How could a binder grip a set of β-strands where greasy side chains sat right beside charged and polar ones? That was the problem posed by the bacterial large ribosomal subunit protein bL21: its hydrophobic surface had to be covered without leaving the polar neighbors short of partners.

The target sequence: MYAIVESGGKQYKVQEGELFRVELLKSEEGSTLDISDVLAVVDGDNFKFGTPRVEGAKVVCSVLKHDKAKKILVFKYKPKKNYRRKQGHRQPYTLLKVEKIEA

The starting nanobody: EVQLVESGGGLVQPGGSLRLSCAASGYTISRLFTGWYRQAPGKGREFVAAIATAGFTLYADSVKGRFTISRDNSKNTVYLQMNSLRAEDTAVYYCAAVDPYASSKIYWGQGTQVTVSS

This is the structural model for those sequences.
Amino acid sequence: MYAIVESGGKQYKVQEGELFRVELLKSEEGSTLDISDVLAVVDGDNFKFGTPRVEGAKVVCSVLKHDKAKKILVFKYKPKKNYRRKQGHRQPYTLLKVEKIEA
Amino acid sequence: EVQLVESGGGLVQPGGSLRLSCAASGYTISRLFTGWYRQAPGKGREFVAAIATAGFTLYADSVKGRFTISRDNSKNTVYLQMNSLRAEDTAVYYCAAVDPYASSKIYWGQGTQVTVSS
Repeated sequence: MYAIVESGGKQYKVQEGELFRVELLKSEEGSTLDISDVLAVVDGDNFKFGTPRVEGAKVVCSVLKHDKAKKILVFKYKPKKNYRRKQGHRQPYTLLKVEKIEA
Repeated sequence: EVQLVESGGGLVQPGGSLRLSCAASGYTISRLFTGWYRQAPGKGREFVAAIATAGFTLYADSVKGRFTISRDNSKNTVYLQMNSLRAEDTAVYYCAAVDPYASSKIYWGQGTQVTVSS
């Protein structure tokens, strides 16, 4: 069984036991949260569309940590001086574990 | 109003391949959750494959590994590549779509017949 969920304006394909990163949430580390923005659920050969959401469905998650992604180099190039300006950026995220998909 | 037009159905031998097309009009296909269903004689419609607005693909267990769904936004079209076809794949294949943020309605095409026979 897996679901498509939305968090922070982004979609995620998830299943029970999976770890996934979402846009930073305010929930406390170690807490449990429910994602009720369930767009679709697939269970073997069965599929439920949301219209716009799958009613009664939720994904129960554990909040494992809040952190920042690995640094990426963001270059600002100035052609006439052949100059490259490096900028470090680390995207904040929340790491979730899928404990249960309730459909 | 969303309109979906399927094409690419036909008669094919077991083990053969077909590619179905679902052309959308009246809406940008990338904003739709689009999928394929099929209905064999005497059976209800069953899920085959879908592609989410974000591009995630979803498959029924019965077709996983044989069928591939894809989307071409420049042609406003979703495709179903069907390989290693079997007699049990014989059905009318329907394209279906929903806007997951705006619509409470599922839009359906008219269907295209796929027949797998020797």

Every structure and outcome here was computed, so effects on binding are plausible guesses rather than measurements. Residues were numbered sequentially along each chain, without an antibody scheme.

At the start, the binder's CDR2 loop lay across the target's Tyr2, Ile4 and Gln11 to Lys13, while CDR1 and CDR3 met at the target's Phe49.

## Variant 1

The first variant put glutamine in place of Tyr101 and histidine in place of Ile106, both in CDR3. The modelled interface deteriorated. The tyrosine had hydrogen-bonded to the target's Glu6 and Gln11, and the isoleucine had covered its Phe49. With two more polar side chains, no reliable pose emerged, and neither swap could be blamed alone.

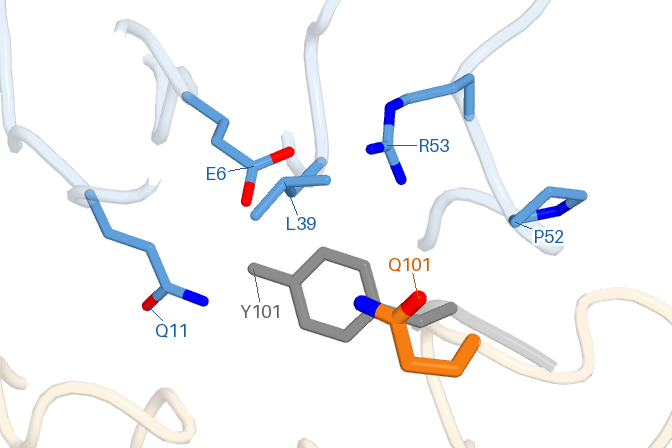
Glutamine in place of Tyr101, overlaid on the earlier pose near target Glu6, Gln11 and Arg53, with the old side chain gray, the new orange and target residues blue. Each close-up shows one of several predicted models, with close polar atoms joined by dashes; some don't hold up in repeat predictions, and the text doesn't count them.

## Variant 2

Valine in place of Ser104 and leucine in place of Ile106 were together expected to hurt. The serine had only grazed the target's Thr51, while the isoleucine had rested on its Phe49. Both newcomers were hydrophobic, but the binder's placement became uncertain, leaving the cause unclear.

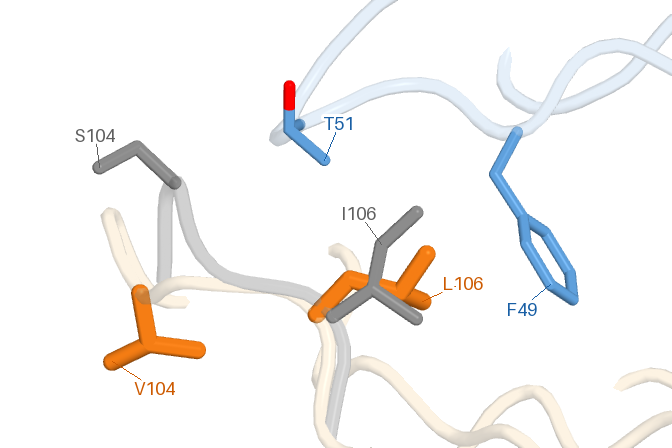
Valine in place of Ser104 and leucine in place of Ile106, near target Phe49 and Thr51.

## Variant 3

Asparagine in place of Tyr101, alone, was predicted to impair binding. No dependable pose remained. Asparagine could offer hydrogen bonds, but probably lacked the reach and flat surface that had let tyrosine lie against the target's Glu6 and Arg53.

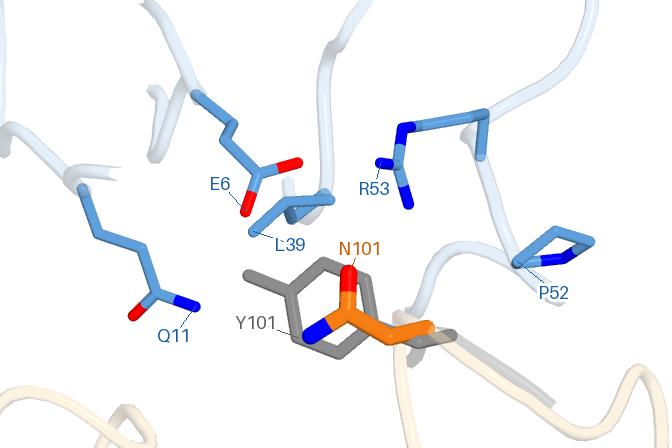
Asparagine in place of Tyr101, near target Glu6, Gln11 and Arg53.

## Variant 4

In CDR1, glycine in place of Phe33 was predicted to diminish binding sharply. The ring had nestled among the target's Ile4, Ala40, Phe47 and Phe49, and without it the binder could not be placed reliably. Removing the entire side chain presumably left a hollow over this hydrophobic patch.

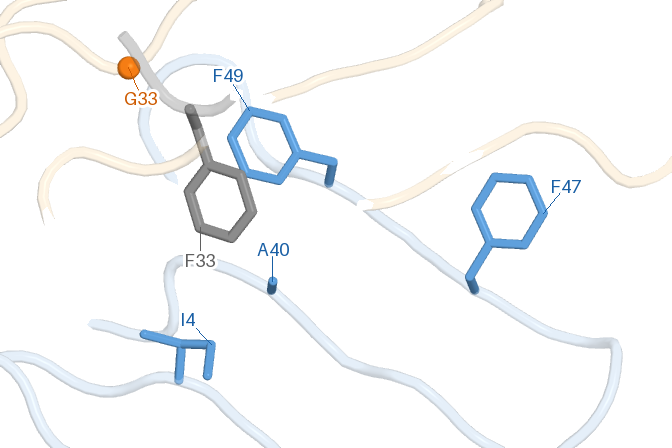
Glycine in place of Phe33, near target Ile4, Ala40, Phe47 and Phe49.

## Variant 5

Isoleucine in place of Leu58, in CDR2, left the modelled interface about as good as before. It gave up the target's Lys13 but still covered its Tyr2, Ile4, Val42 and Phe47. The binder's Tyr37 also gained a hydrogen bond to the target backbone, perhaps evening the trade.

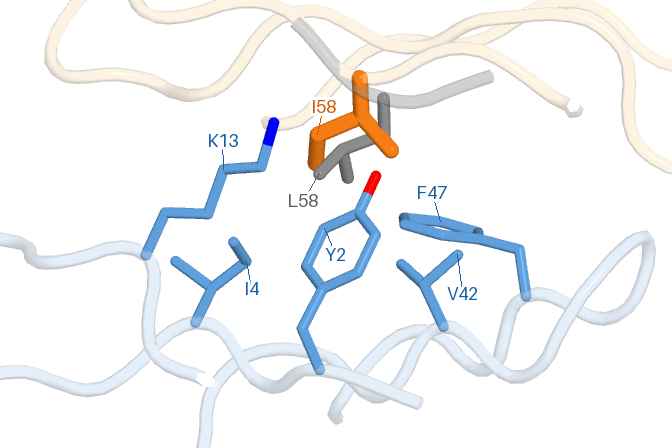
Isoleucine in place of Leu58, near target Tyr2, Ile4, Lys13, Val42 and Phe47.

## Variant 6

Next came leucine in place of Phe33, arginine in place of Tyr59 and serine in place of Ala102. Predicted binding hardly changed, so the starting design remained the running best. Leu33 kept only the target's Phe49, Arg59 lost a backbone hydrogen bond to its Tyr2, and position 102 still made no lasting contact. Apparently position 33 could manage without an aromatic ring.

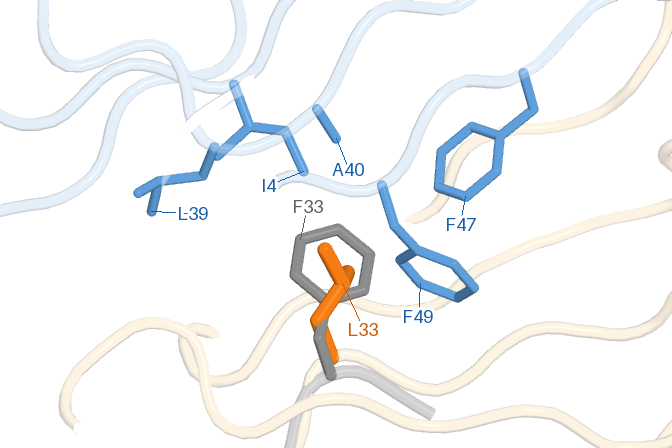
Leucine in place of Phe33, near target Ile4, Ala40, Phe47 and Phe49.

## Variant 7

With serine in place of Ala52 and valine in place of Ile106, the modelled interface improved, and both swaps entered the running best. In CDR2, the new hydroxyl turned a glancing contact with the target's Gln11 into a hydrogen bond. The smaller Val106 left the target's Phe49 and merely brushed its Thr51, while the binder's Asp61 gained a backbone hydrogen bond with the target's Gly44. Serine offered a tempting explanation, but was never tested alone.

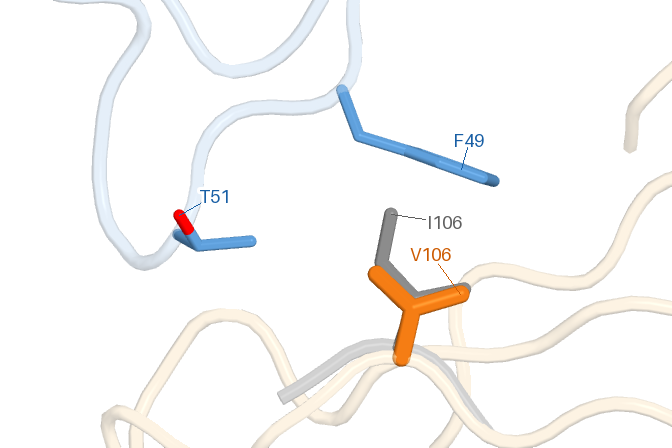
Valine in place of Ile106, near target Phe49 and Thr51.

## Variant 8

Methionine in place of Phe33, threonine in place of Ser52 and isoleucine in place of Leu58 were expected to hurt badly. The old residues had bonded to the target's Gln11 and covered the patch around its Phe47; the new ones yielded no trustworthy pose. Reshaping three side chains at once may have spoiled their joint fit.

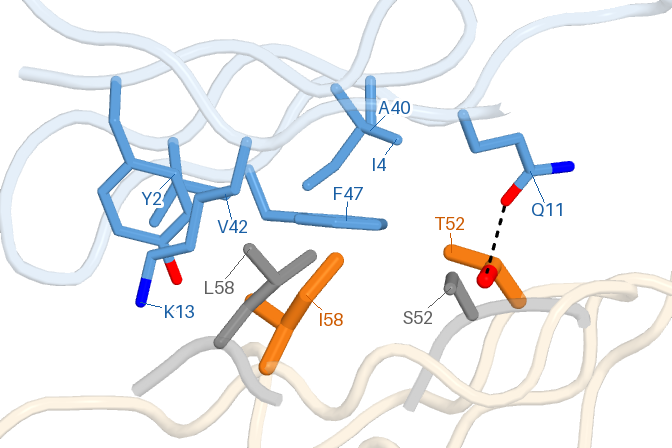
Threonine in place of Ser52 and isoleucine in place of Leu58, near target Ile4, Gln11 and Phe47.

## Variant 9

Methionine in place of Phe33 returned, with methionine in place of Leu58 and asparagine in place of Ser103. This combination was predicted to boost binding and became the running best. Met58 kept the target's Tyr2, Ile4, Val42 and Phe47 but released its Lys13. Met33 only skimmed the surface, and Asn103 lost serine's faint contact with the target's Pro52. Flexible methionines may have eased the fit, but the contacts did not explain the gain.

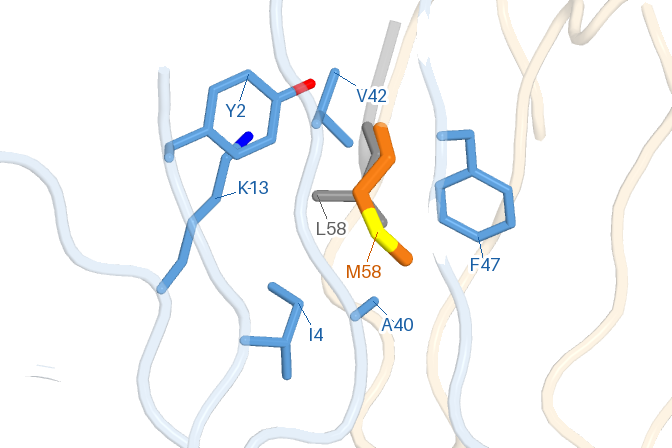
Methionine in place of Leu58, near target Tyr2, Ile4, Val42 and Phe47.

## Variant 10

When CDR2 received serine in place of Thr53 and leucine in place of Ala54, the modelled interface deteriorated greatly. Both positions still engaged the target's Gln11, and leucine also reached its Lys10, but the binder's Phe56 lost the target's Tyr12. The added bulk may have nudged the loop, though the swaps were not separated.

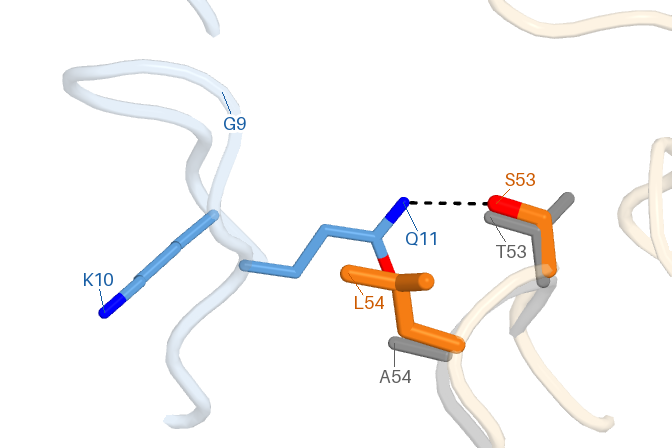
Serine in place of Thr53 and leucine in place of Ala54, near target Gly9, Lys10 and Gln11.

## Variant 11

Isoleucine in place of Pro100, in CDR3, was predicted to improve binding and joined the running best. A backbone hydrogen bond to the target's Arg53 gave way to packing against its Leu39 and Gly50. Next door, the binder's Tyr101 shifted its packing from the target's Glu6 to Pro52. The branched hydrocarbon probably suited this nonpolar spot, and removing proline may have let the loop settle.

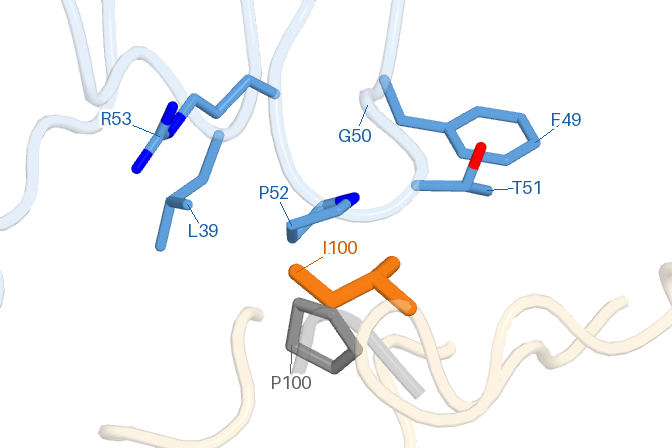
Isoleucine in place of Pro100, near target Leu39, Gly50 and Arg53.

## Variant 12

This variant combined phenylalanine in place of Tyr59, valine in place of Ile100 and arginine in place of Tyr101. It was expected to hurt. Phe59 preserved the backbone bond to the target's Tyr2, but Val100 traded the target's Leu39 and Gly50 for a backbone bond to its Arg53. Arg101, despite its complementary charge, scarcely met the target's Glu6, tyrosine's hydrogen-bond partner. Either CDR3 swap could have been responsible.

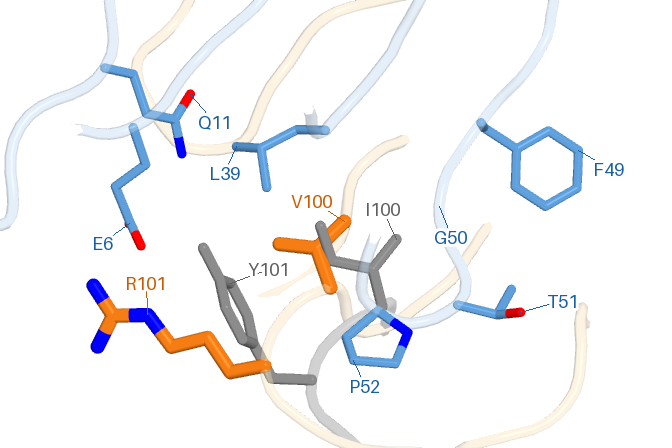
Valine in place of Ile100 and arginine in place of Tyr101, near target Glu6, Leu39 and Gly50.

## Variant 13

Isoleucine in place of Thr57, tyrosine in place of Ile100 and serine in place of Asn103 were predicted to impair binding severely. Position 57 kept its backbone bond to the target's Lys13, and position 103 stayed clear. Tyr100 even added a hydrogen bond to the backbone of the target's Leu39. However, the binder's Phe47 lost the target's Val42, and Tyr101 lost the target's Pro52, suggesting a costly shift across the interface.

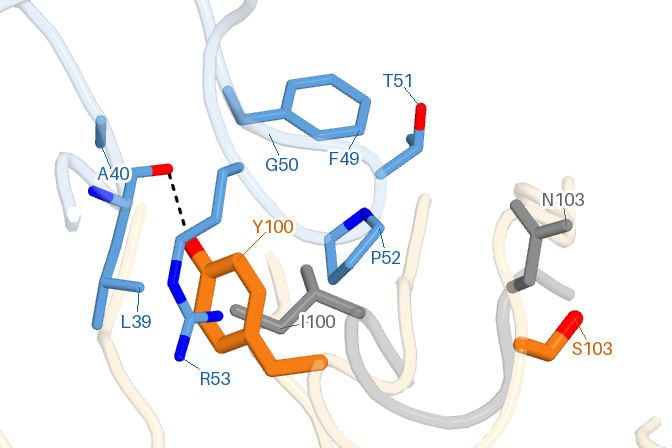
Tyrosine in place of Ile100 and serine in place of Asn103, near target Leu39, Gly50 and Pro52.

## Variant 14

Threonine in place of Ser52, now alone, made little difference to predicted binding and was not kept. Its hydroxyl preserved the bond to the target's Gln11, and the larger side chain also touched the target's Ile4. This swap alone therefore seemed unlikely to explain variant 8.

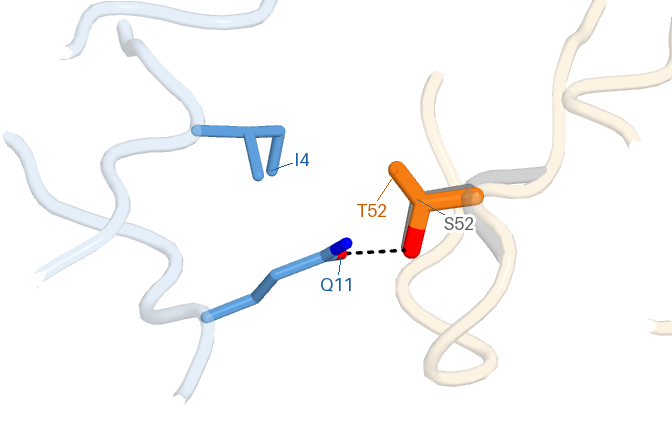
Threonine in place of Ser52, near target Ile4 and Gln11.

## Variant 15

Leucine in place of Met58 and proline in place of Ile100 restored two starting residues, and the modelled interface deteriorated markedly. Leu58 regained the target's Lys13, but both it and the binder's Tyr59 let go of the target's Tyr2. Proline abandoned the target's Leu39 and Gly50. That agreed with variant 11, although leucine's share remained unknown.

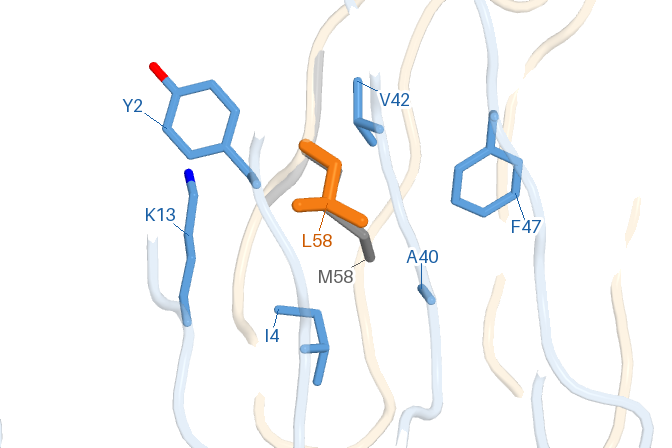
Leucine in place of Met58, near target Tyr2, Ile4, Lys13 and Val42.

## Variant 16

By itself, tyrosine in place of Ile100 was predicted to diminish binding. It kept the target's Leu39 and hydrogen-bonded to its Glu6 and Arg53, but left its Gly50. As in variant 13, the binder's Phe47 and Tyr101 lost packing partners. The large ring apparently bought its new bonds at the expense of the wider fit.

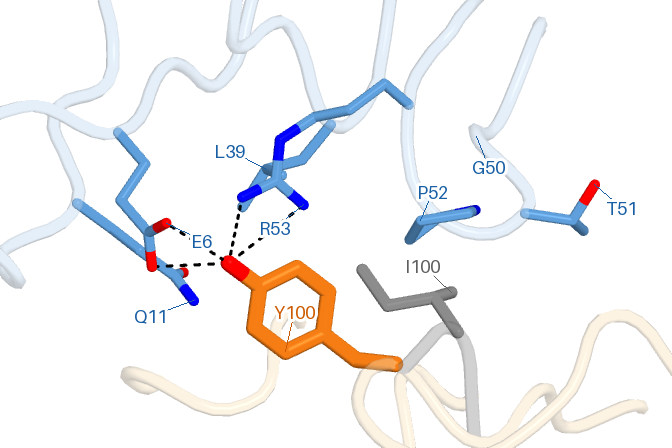
Tyrosine in place of Ile100, near target Glu6, Leu39, Gly50 and Arg53.

## What the predictions favored

The overall best was variant 11, confidently modelled and predicted to bind far better than the start. It carried Met33, Ser52, Met58, Ile100, Asn103 and Val106.

Its sequence: EVQLVESGGGLVQPGGSLRLSCAASGYTISRLMTGWYRQAPGKGREFVAAISTAGFTMYADSVKGRFTISRDNSKNTVYLQMNSLRAEDTAVYYCAAVDIYANSKVYWGQGTQVTVSS

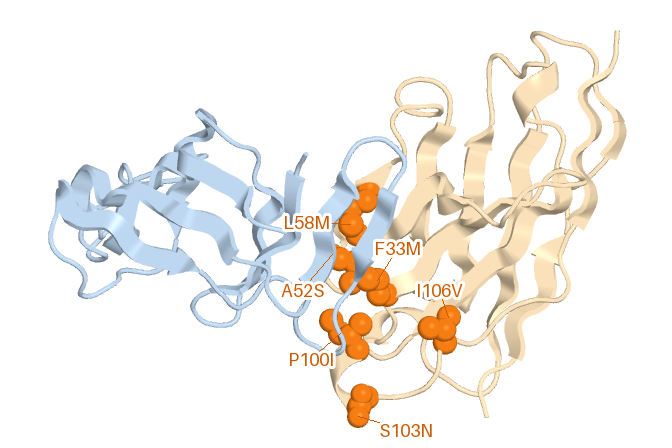
The final complex, with the target pale blue, the binder pale orange and side chains that differ from the start as orange spheres.

The predictions favored hydrophobic cover ringed by polar contacts. The binder's aromatic Phe56 lay over the target's Ile4 and Gln11 to Lys13, while its Met58 and framework Phe47 covered the patch around the target's Val42. In CDR3, valines at 98 and 106 met the target's Phe49 in the final model, and isoleucine at 100, the only swap to help in isolation, fitted against its Leu39 and Gly50.

Around that cover, the models favored small hydroxyl side chains at binder positions 52 and 53 for the target's Gln11, and tyrosine at 101 for its Glu6. The binder's backbone at 57, 59, 61 and 62 supplied further hydrogen bonds.

They disfavored glycine at binder position 33, tyrosine or proline at 100 and a short amide at 101, and possibly extra bulk at 54. Above all, they discouraged adding local contacts at the cost of packing elsewhere.